Side-chain changes in a nanobody against xanthine-guanine phosphoribosyltransferase

The nanobody covers a helix and its neighbouring loops on xanthine-guanine phosphoribosyltransferase from Nitrobacter hamburgensis. This surface mixes nonpolar side chains with arginines, and the starting design meets it with its framework and all three complementarity-determining regions (CDRs). All structures and binding outcomes here come from computer models, and none is measured.

Target sequence: MTANTTPGKAFPVSWDQFHRDCRALTWRLNETGPFHAVVAITRGGLVPAAIVARELGVRVIDTVCIVSYDHNQKSELKVLKDISDATAKLGGGTGKGLLIVDDLVDTGATARVVRAMIPDAHFAAVYAKPLGKPLVDTFITEVSQDTWIYFPWDLDLAFAPPLRDGAA

Starting nanobody: QVQLVESGGGLVQAGGSLRLSCAASGRTDEIDVMAWFRRAPGKEREFVAAIFSKERITYYTDSVKGRFTISRDHAKNTVSLQMNSLRPEDTAVYYCAAIFFDSEEGAPQVSWGQGTRVTVSA

This is the structural model for those sequences.
Amino acid sequence: MTANTTPGKAFPVSWDQFHRDCRALTWRLNETGPFHAVVAITRGGLVPAAIVARELGVRVIDTVCIVSYDHNQKSELKVLKDISDATAKLGGGTGKGLLIVDDLVDTGATARVVRAMIPDAHFAAVYAKPLGKPLVDTFITEVSQDTWIYFPWDLDLAFAPPLRDGAA
Amino acid sequence: QVQLVESGGGLVQAGGSLRLSCAASGRTDEIDVMAWFRRAPGKEREFVAAIFSKERITYYTDSVKGRFTISRDHAKNTVSLQMNSLRPEDTAVYYCAAIFFDSEEGAPQVSWGQGTRVTVSA
Repeated sequence: MTANTTPGKAFPVSWDQFHRDCRALTWRLNETGPFHAVVAITRGGLVPAAIVARELGVRVIDTVCIVSYDHNQKSELKVLKDISDATAKLGGGTGKGLLIVDDLVDTGATARVVRAMIPDAHFAAVYAKPLGKPLVDTFITEVSQDTWIYFPWDLDLAFAPPLRDGAA
Repeated sequence: QVQLVESGGGLVQAGGSLRLSCAASGRTDEIDVMAWFRRAPGKEREFVAAIFSKERITYYTDSVKGRFTISRDHAKNTVSLQMNSLRPEDTAVYYCAAIFFDSEEGAPQVSWGQGTRVTVSA
């Protein structure tokens, strides 16, 4: 569903709930480790990665920045920042012992790119939707494809959201 | 259960071109991604380029973008890497990889070729 359609189900997540979900994710990941580094998919992966890395005792945190943009009415993905050479070395070049963290895997488009780049890495997300679920090794909660997840950092960004959502 | 055989490596002068090929055999219908990695002397393997099973989605590491082109021939189960404007820094053993998502163990499965050597002289 796009912003131009009637929204589906709402799934607002408080800071307390998100923290609990990240800790639950950590408990599941503890059975898989140890990990040499955490790789956050920015931006949404930054908050859960910080929690997960702290709880697992992983001191090296790196990022991958992937953006989508429209080109000839098609959505394309571009990798704006890859992991550092130091992080790549910790993963043996193919990501072995690296932990990828994202907040949500929706369609799986971003996940496919990251998994091709570091194919031996473990991929974790806090939430997953059915289309993205096959690309995630560990997650806490599956929500329907038409669910709108409102993450706590997005809910606090506007004091007065626009009264006119596409107003005529 | 996928076997990959690379070919096309060799010695080439800087500025030159080479075309690498990777033939896949076995259970090729389940491959989600065909990719090229390389290992330079004294370094770890690094990602170079990938082509997804939808054939029109490709990704390249920044250092090769605009110079290398990955392509796939589904009928022959072959992936190729056209390497133009080669630099001494491109000297490496190049590996073909077949990546399978949806593993039963919750991790992707990767099959590797044995590699083909590319040497770019100054």

Residues are numbered sequentially along each chain, without an antibody numbering scheme. Each mutant is made from the running best and compared with it.

1. With Y59→L/I99→N, the binder is predicted to hold the target far more firmly. In CDR2, position 59 shifts from target V113 to M117, a nonpolar partner suited to leucine. In CDR3, position 99 trades contact with target A116 for a hydrogen bond to the backbone of R115, which an isoleucine side chain cannot make. Either change could account for the gain, and both are carried forward.

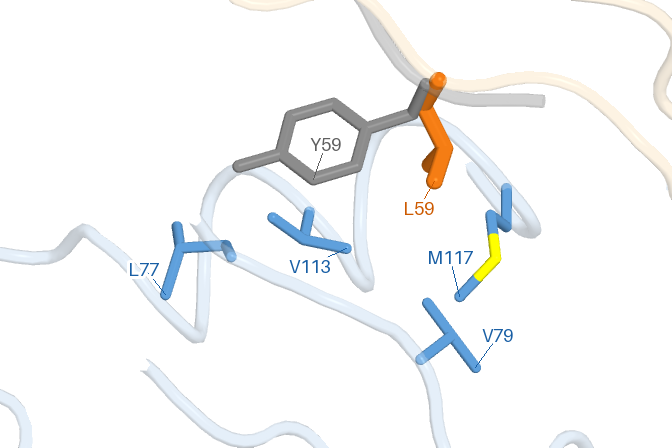
Y59→L near target L77, V79, V113 and M117, with the old side chain gray, the new one orange and target residues blue. Only one of the repeated predictions is pictured each time, with dashes for its possible hydrogen bonds; the text goes by what most predictions agree on, which may be fewer bonds.

2. Predicted binding by the F52→L mutant trails far behind that of the running best. The CDR2 phenylalanine lies against target R112 and V113, whereas leucine reaches only R112. Binder D32 also stops packing against that arginine, and binder L59 moves from target M117 to V113. Leucine may fit this stretch of helix poorly and unsettle its neighbours, and it is not kept.

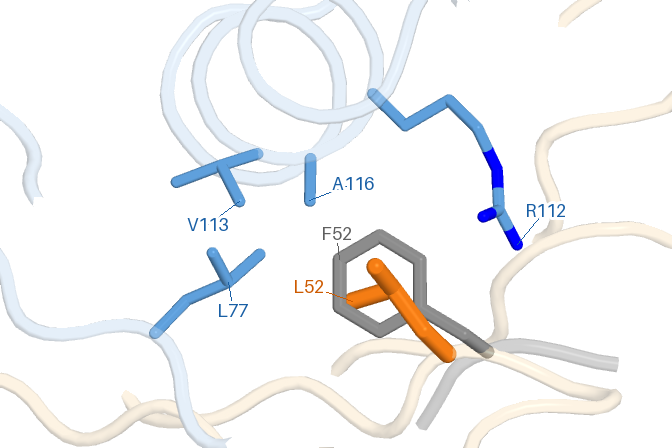
F52→L beside target L77, R112, V113 and A116.

3. Modelled affinity for A107→R/V110→T is probably compromised. In CDR3, neither alanine nor arginine at 107 makes a lasting target contact, and threonine at 110 rests on target P119 as valine does. A hydroxyl may suit the nonpolar proline ring less well than a methyl, but the contacts offer no clear cause. The running best stands.

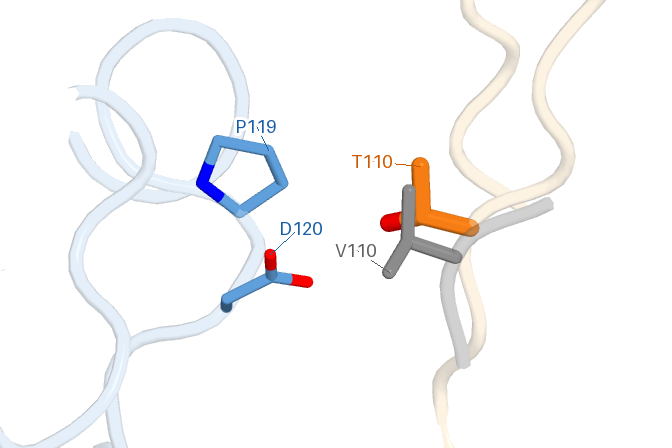
V110→T beside target P119 and D120.

4. If the binder takes on F52→W/E55→W, its engagement with the target is expected to be severely impaired. In the running best, F52 covers target R112 and V113, while E55 forms a salt bridge with the same arginine. The mutant has no reliably modelled position on the target. Losing the charge pair or crowding CDR2 with two large rings could be responsible, and neither change is kept.

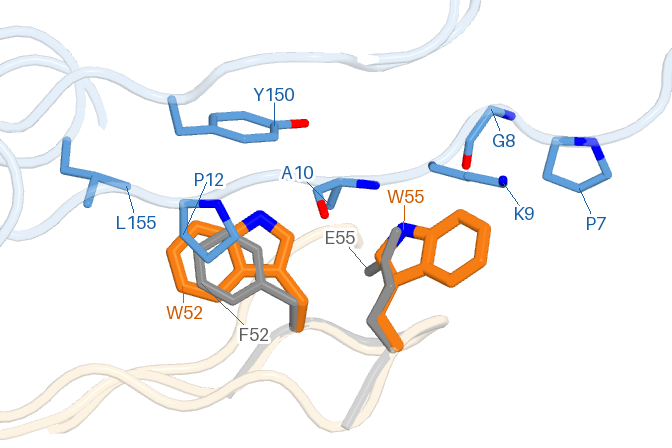
F52→W/E55→W, with the old binder laid onto the new pose, near target residues including K9, P12, Y150 and L155.

5. N99→K/P108→V appears to impair predicted binding greatly. The pair removes the CDR3 asparagine that hydrogen-bonds to the backbone of target R115 and the proline that sits against target R115, V136 and D137. The mutant's placement is too uncertain for new contacts to be read. Lysine may be repelled by the arginine, or the loop may lose its shape without proline. Both changes are dropped.

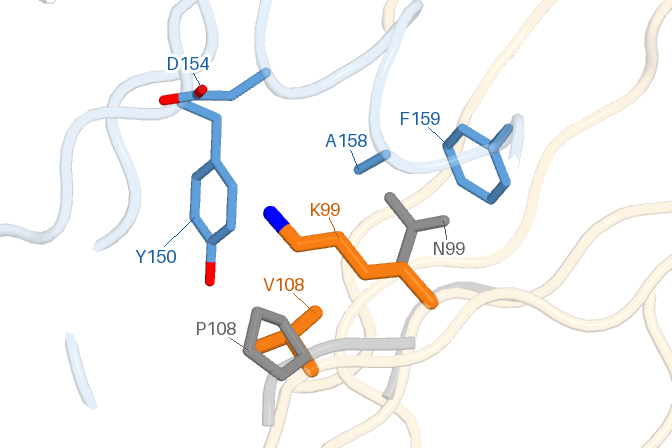
N99→K/P108→V, with the old binder laid onto the new pose, near target Y150, D154, A158 and F159.

6. With K54→R, the binder is predicted to hold the target about as firmly as before. Neither side chain at this CDR2 position touches the target consistently, and both are positively charged, which may explain why the exchange matters so little. The running best keeps K54.

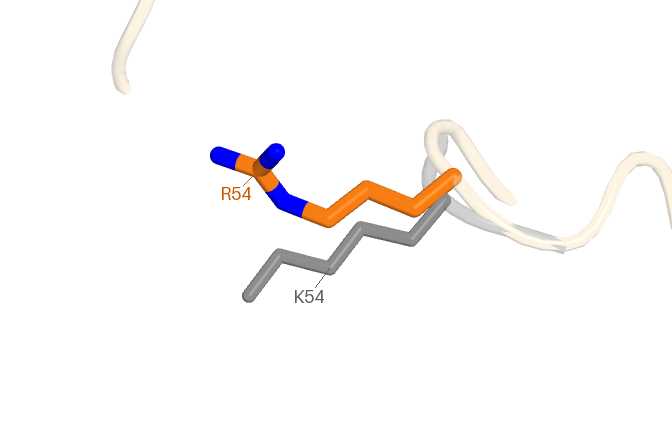
K54→R, with no target residue close enough to be drawn.

7. Computed binding by the F101→Y mutant trails that of the running best. Both CDR3 rings lie against target P134, and the added hydroxyl gains no hydrogen bond to the target. An unpaired polar group may be costly here, even though binder F52 and L59 pick up contacts with target L77. F101 is retained.

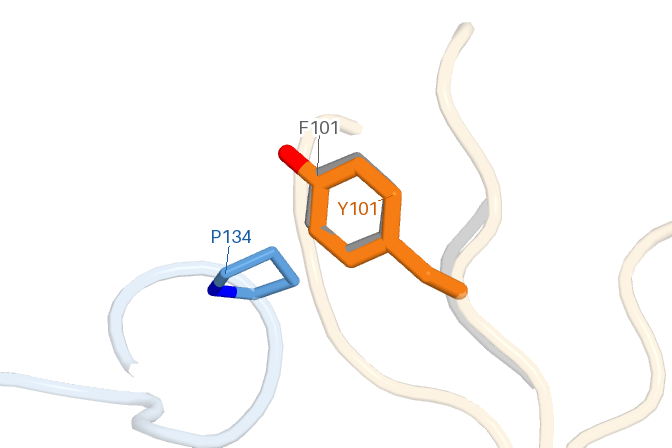
F101→Y beside target P134.

8. Predicted affinity for F52→W/V110→H is compromised. Tryptophan keeps the contacts with target R112 and V113 and adds A116. Histidine stays on target P119 and gains a hydrogen bond to D120. These added contacts do not explain the decline, although the larger side chains might carry a cost in strain or in shedding water. Neither change is adopted.

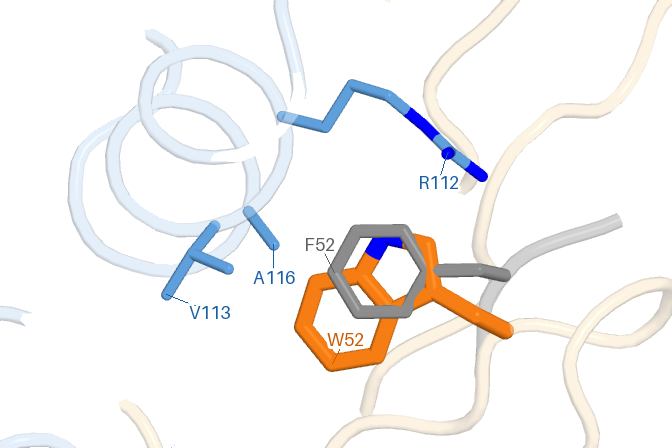
F52→W beside target R112, V113 and A116.

9. If the binder takes on F52→I/K54→R/L59→Y/P108→M, its engagement is expected to be much weaker. Isoleucine keeps the partners of F52, and tyrosine adds contact with target V79 and a hydrogen bond to D82. Methionine gives up target V136 and D137 for L135. Binder R54 now brings a positive charge close to target R112, while the salt bridge from binder E55 disappears. This poorer charge balance is one plausible cause, and the set is discarded.

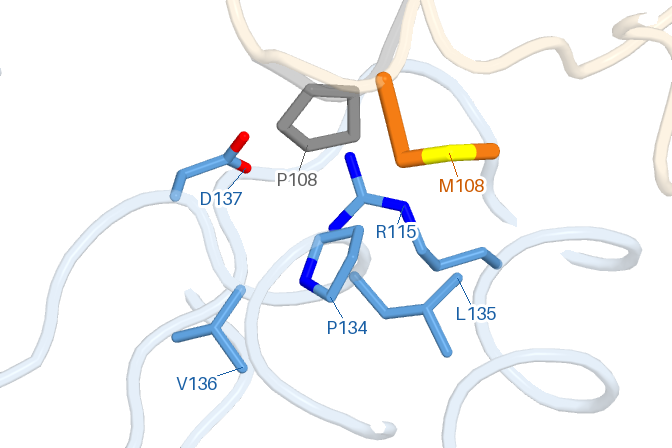
P108→M among target R115, P134, L135, V136 and D137.

10. L59→Y/A107→R/P108→M/V110→T appears to impair modelled binding. Tyrosine leaves target M117 for K78, V79 and V113 and hydrogen-bonds to the backbone of L77. Arginine only grazes target P134, and threonine remains on P119. Methionine meets target L135 and forms a backbone hydrogen bond with P134, but loses proline's contacts with R115, V136 and D137. A shifted CDR3 may outweigh the new bonds, though no single change can be blamed. None is kept.

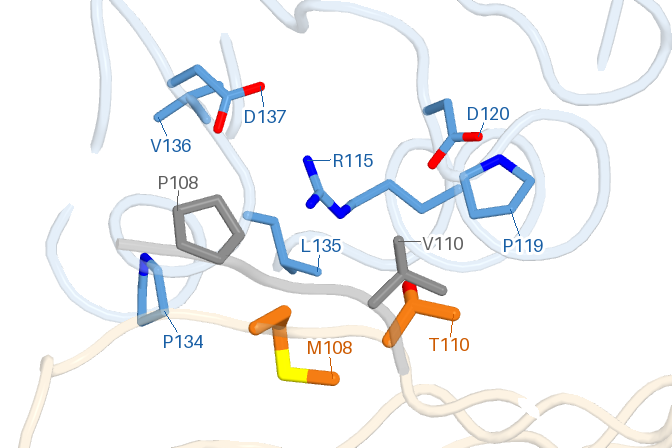
P108→M/V110→T near target R115, P119, D120 and P134 through D137.

11. With A35→Y/V110→T, the binder is predicted to hold the target far less firmly. In the running best, A35 of CDR1 just brushes target A116, and V110 rests on target P119. No dependable arrangement emerges for the mutant complex. A tyrosine ring may be too large for the space facing the helix, although its effect cannot be separated from that of the threonine. The running best is unchanged.

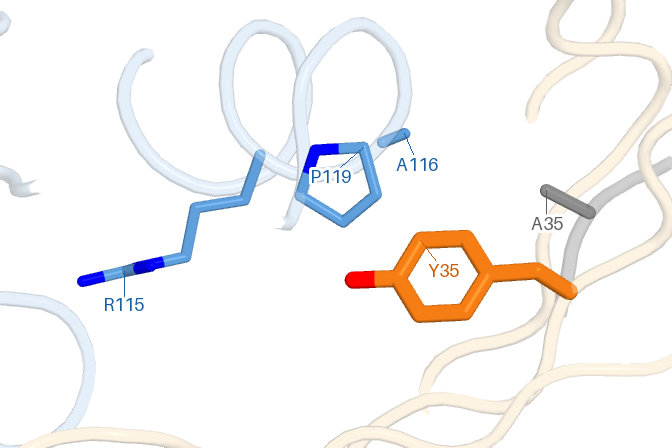
A35→Y near target R115, A116 and P119.

12. Predicted binding by the V33→I/F52→I/L59→Y/A107→R mutant surpasses that of the running best. In CDR1, I33 settles against target R112 and A116, which valine scarcely reaches. Binder I52 touches only target R112, Y59 exchanges target M117 for L77 and V113, and R107 has no steady partner. The binder's framework W112 gains a hydrogen bond to target D120, while its E55 salt bridge and N99 hydrogen bond are lost. Fuller packing at 33 may contribute, but no mutant isolates it. All four changes are carried forward.

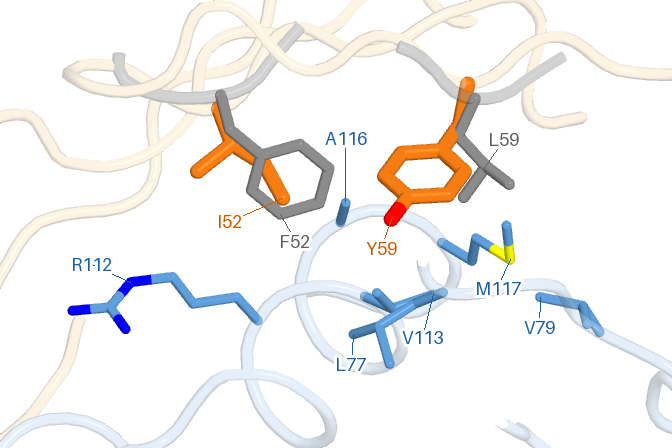
L59→Y/F52→I beside target L77, V79, R112, V113, A116 and M117.

13. Computed affinity for Y59→M is slightly improved. Tyrosine contacts target L77 and V113, whereas methionine lies across V113 and M117 on the helix. Its flexible, nonpolar chain may follow this surface a little more closely. Binder I52 also gains contact with target V113, and binder K54 moves against target R112 despite their like charges. M59 joins the running best.

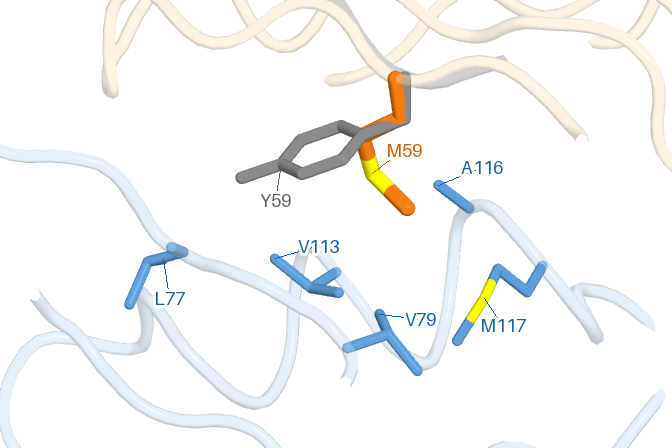
Y59→M beside target L77, V79, V113, A116 and M117.

14. If the binder takes on F100→Y, its engagement with the target is expected to be roughly preserved. Neither ring at this CDR3 position makes a persistent target contact, so the hydroxyl probably has little to disturb. Elsewhere, binder V110 gains contact with target D120 and binder F37 loses target M117. The running best keeps F100.

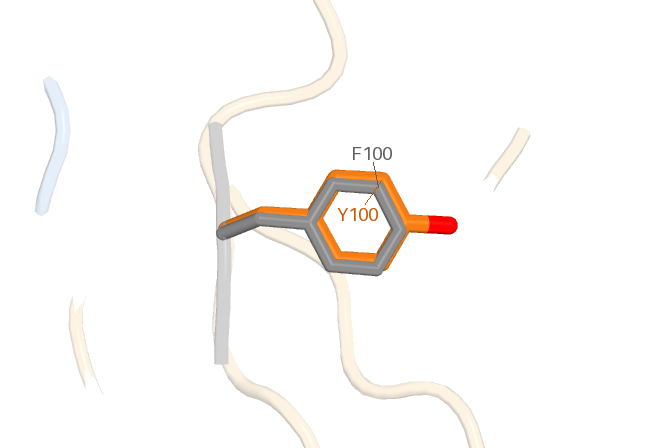
F100→Y, with no target residue near enough to be shown.

15. M59→Y/F101→Y/P108→M/V110→T appears to weaken predicted binding. Tyrosine at 59 leaves target M117 and hydrogen-bonds to the backbone of strand residues L77 and K78. Binder Y101 and T110 keep their proline partners. Methionine at 108 gains a backbone hydrogen bond with target P134 but loses R115, V136 and D137. The binder's E55 salt bridge and W112 hydrogen bond also disappear, so the new bonds may not repay the losses. The changes are not adopted.

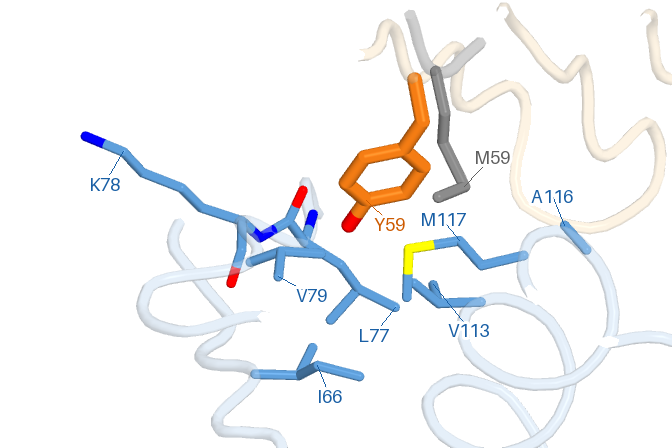
M59→Y among target residues including L77, K78, V79, V113 and M117.

16. With D32→Q/E55→M, the binder is predicted to hold the target much less firmly. D32 in CDR1 and E55 in CDR2 both form salt bridges with target R112, and E55 also touches target A109. With two neutral replacements, the binder cannot be placed reliably. This suggests that pairing with the arginine helps to position it, though the share of each acid is unknown. Both are retained.

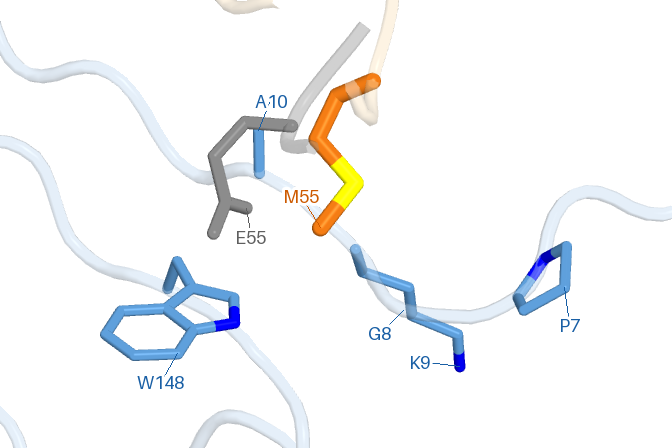
E55→M, with the old binder laid onto the new pose, near target P7, G8, K9, A10 and W148.

The best design overall is mutant 13, which differs from the start by V33→I/F52→I/Y59→M/I99→N/A107→R. It is predicted to bind far better than the starting nanobody, and its interface is modelled with confidence.

Final nanobody: QVQLVESGGGLVQAGGSLRLSCAASGRTDEIDIMAWFRRAPGKEREFVAAIISKERITMYTDSVKGRFTISRDHAKNTVSLQMNSLRPEDTAVYYCAANFFDSEEGRPQVSWGQGTRVTVSA

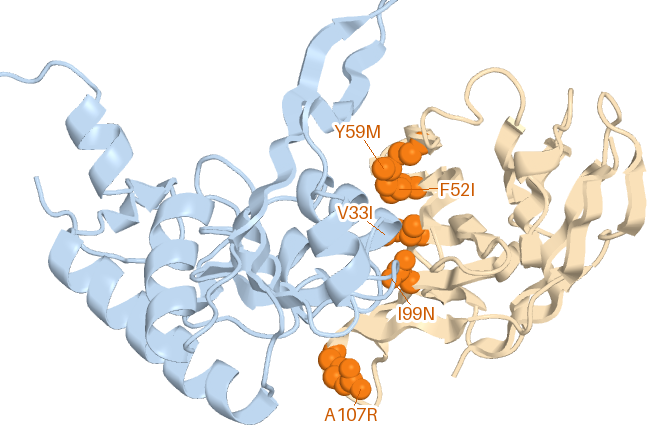
The whole final complex, with the target pale blue, the binder pale orange and side chains that differ from the start as orange spheres.

The predictions favor a binder that pairs acidic side chains at 32 and 55 with target R112 and covers the adjoining helix face, V113, A116 and M117, with nonpolar ones. Binder I33, I52 and M59 supply that cover together with framework F37 and F47. Methionine has a slight edge over tyrosine at 59, whereas I33, I52, N99 and R107 are supported only as parts of combinations. Around the helix, the favored binder keeps F101 on target P134, P108 against target R115 and L135 through D137, V110 on target P119, and its framework W112 hydrogen-bonded to target D120.

Single changes argue against leucine at binder position 52 and tyrosine at 101. Less directly, the predictions disfavor combinations that remove the acids, replace P108, or introduce a polar residue at 110, tryptophan at 52 or tyrosine at 35. Conservative changes at 54 and 100 make little difference on their own. Extra hydrogen bonds are a poor guide here, since several mutants gain them and are still predicted to bind more weakly.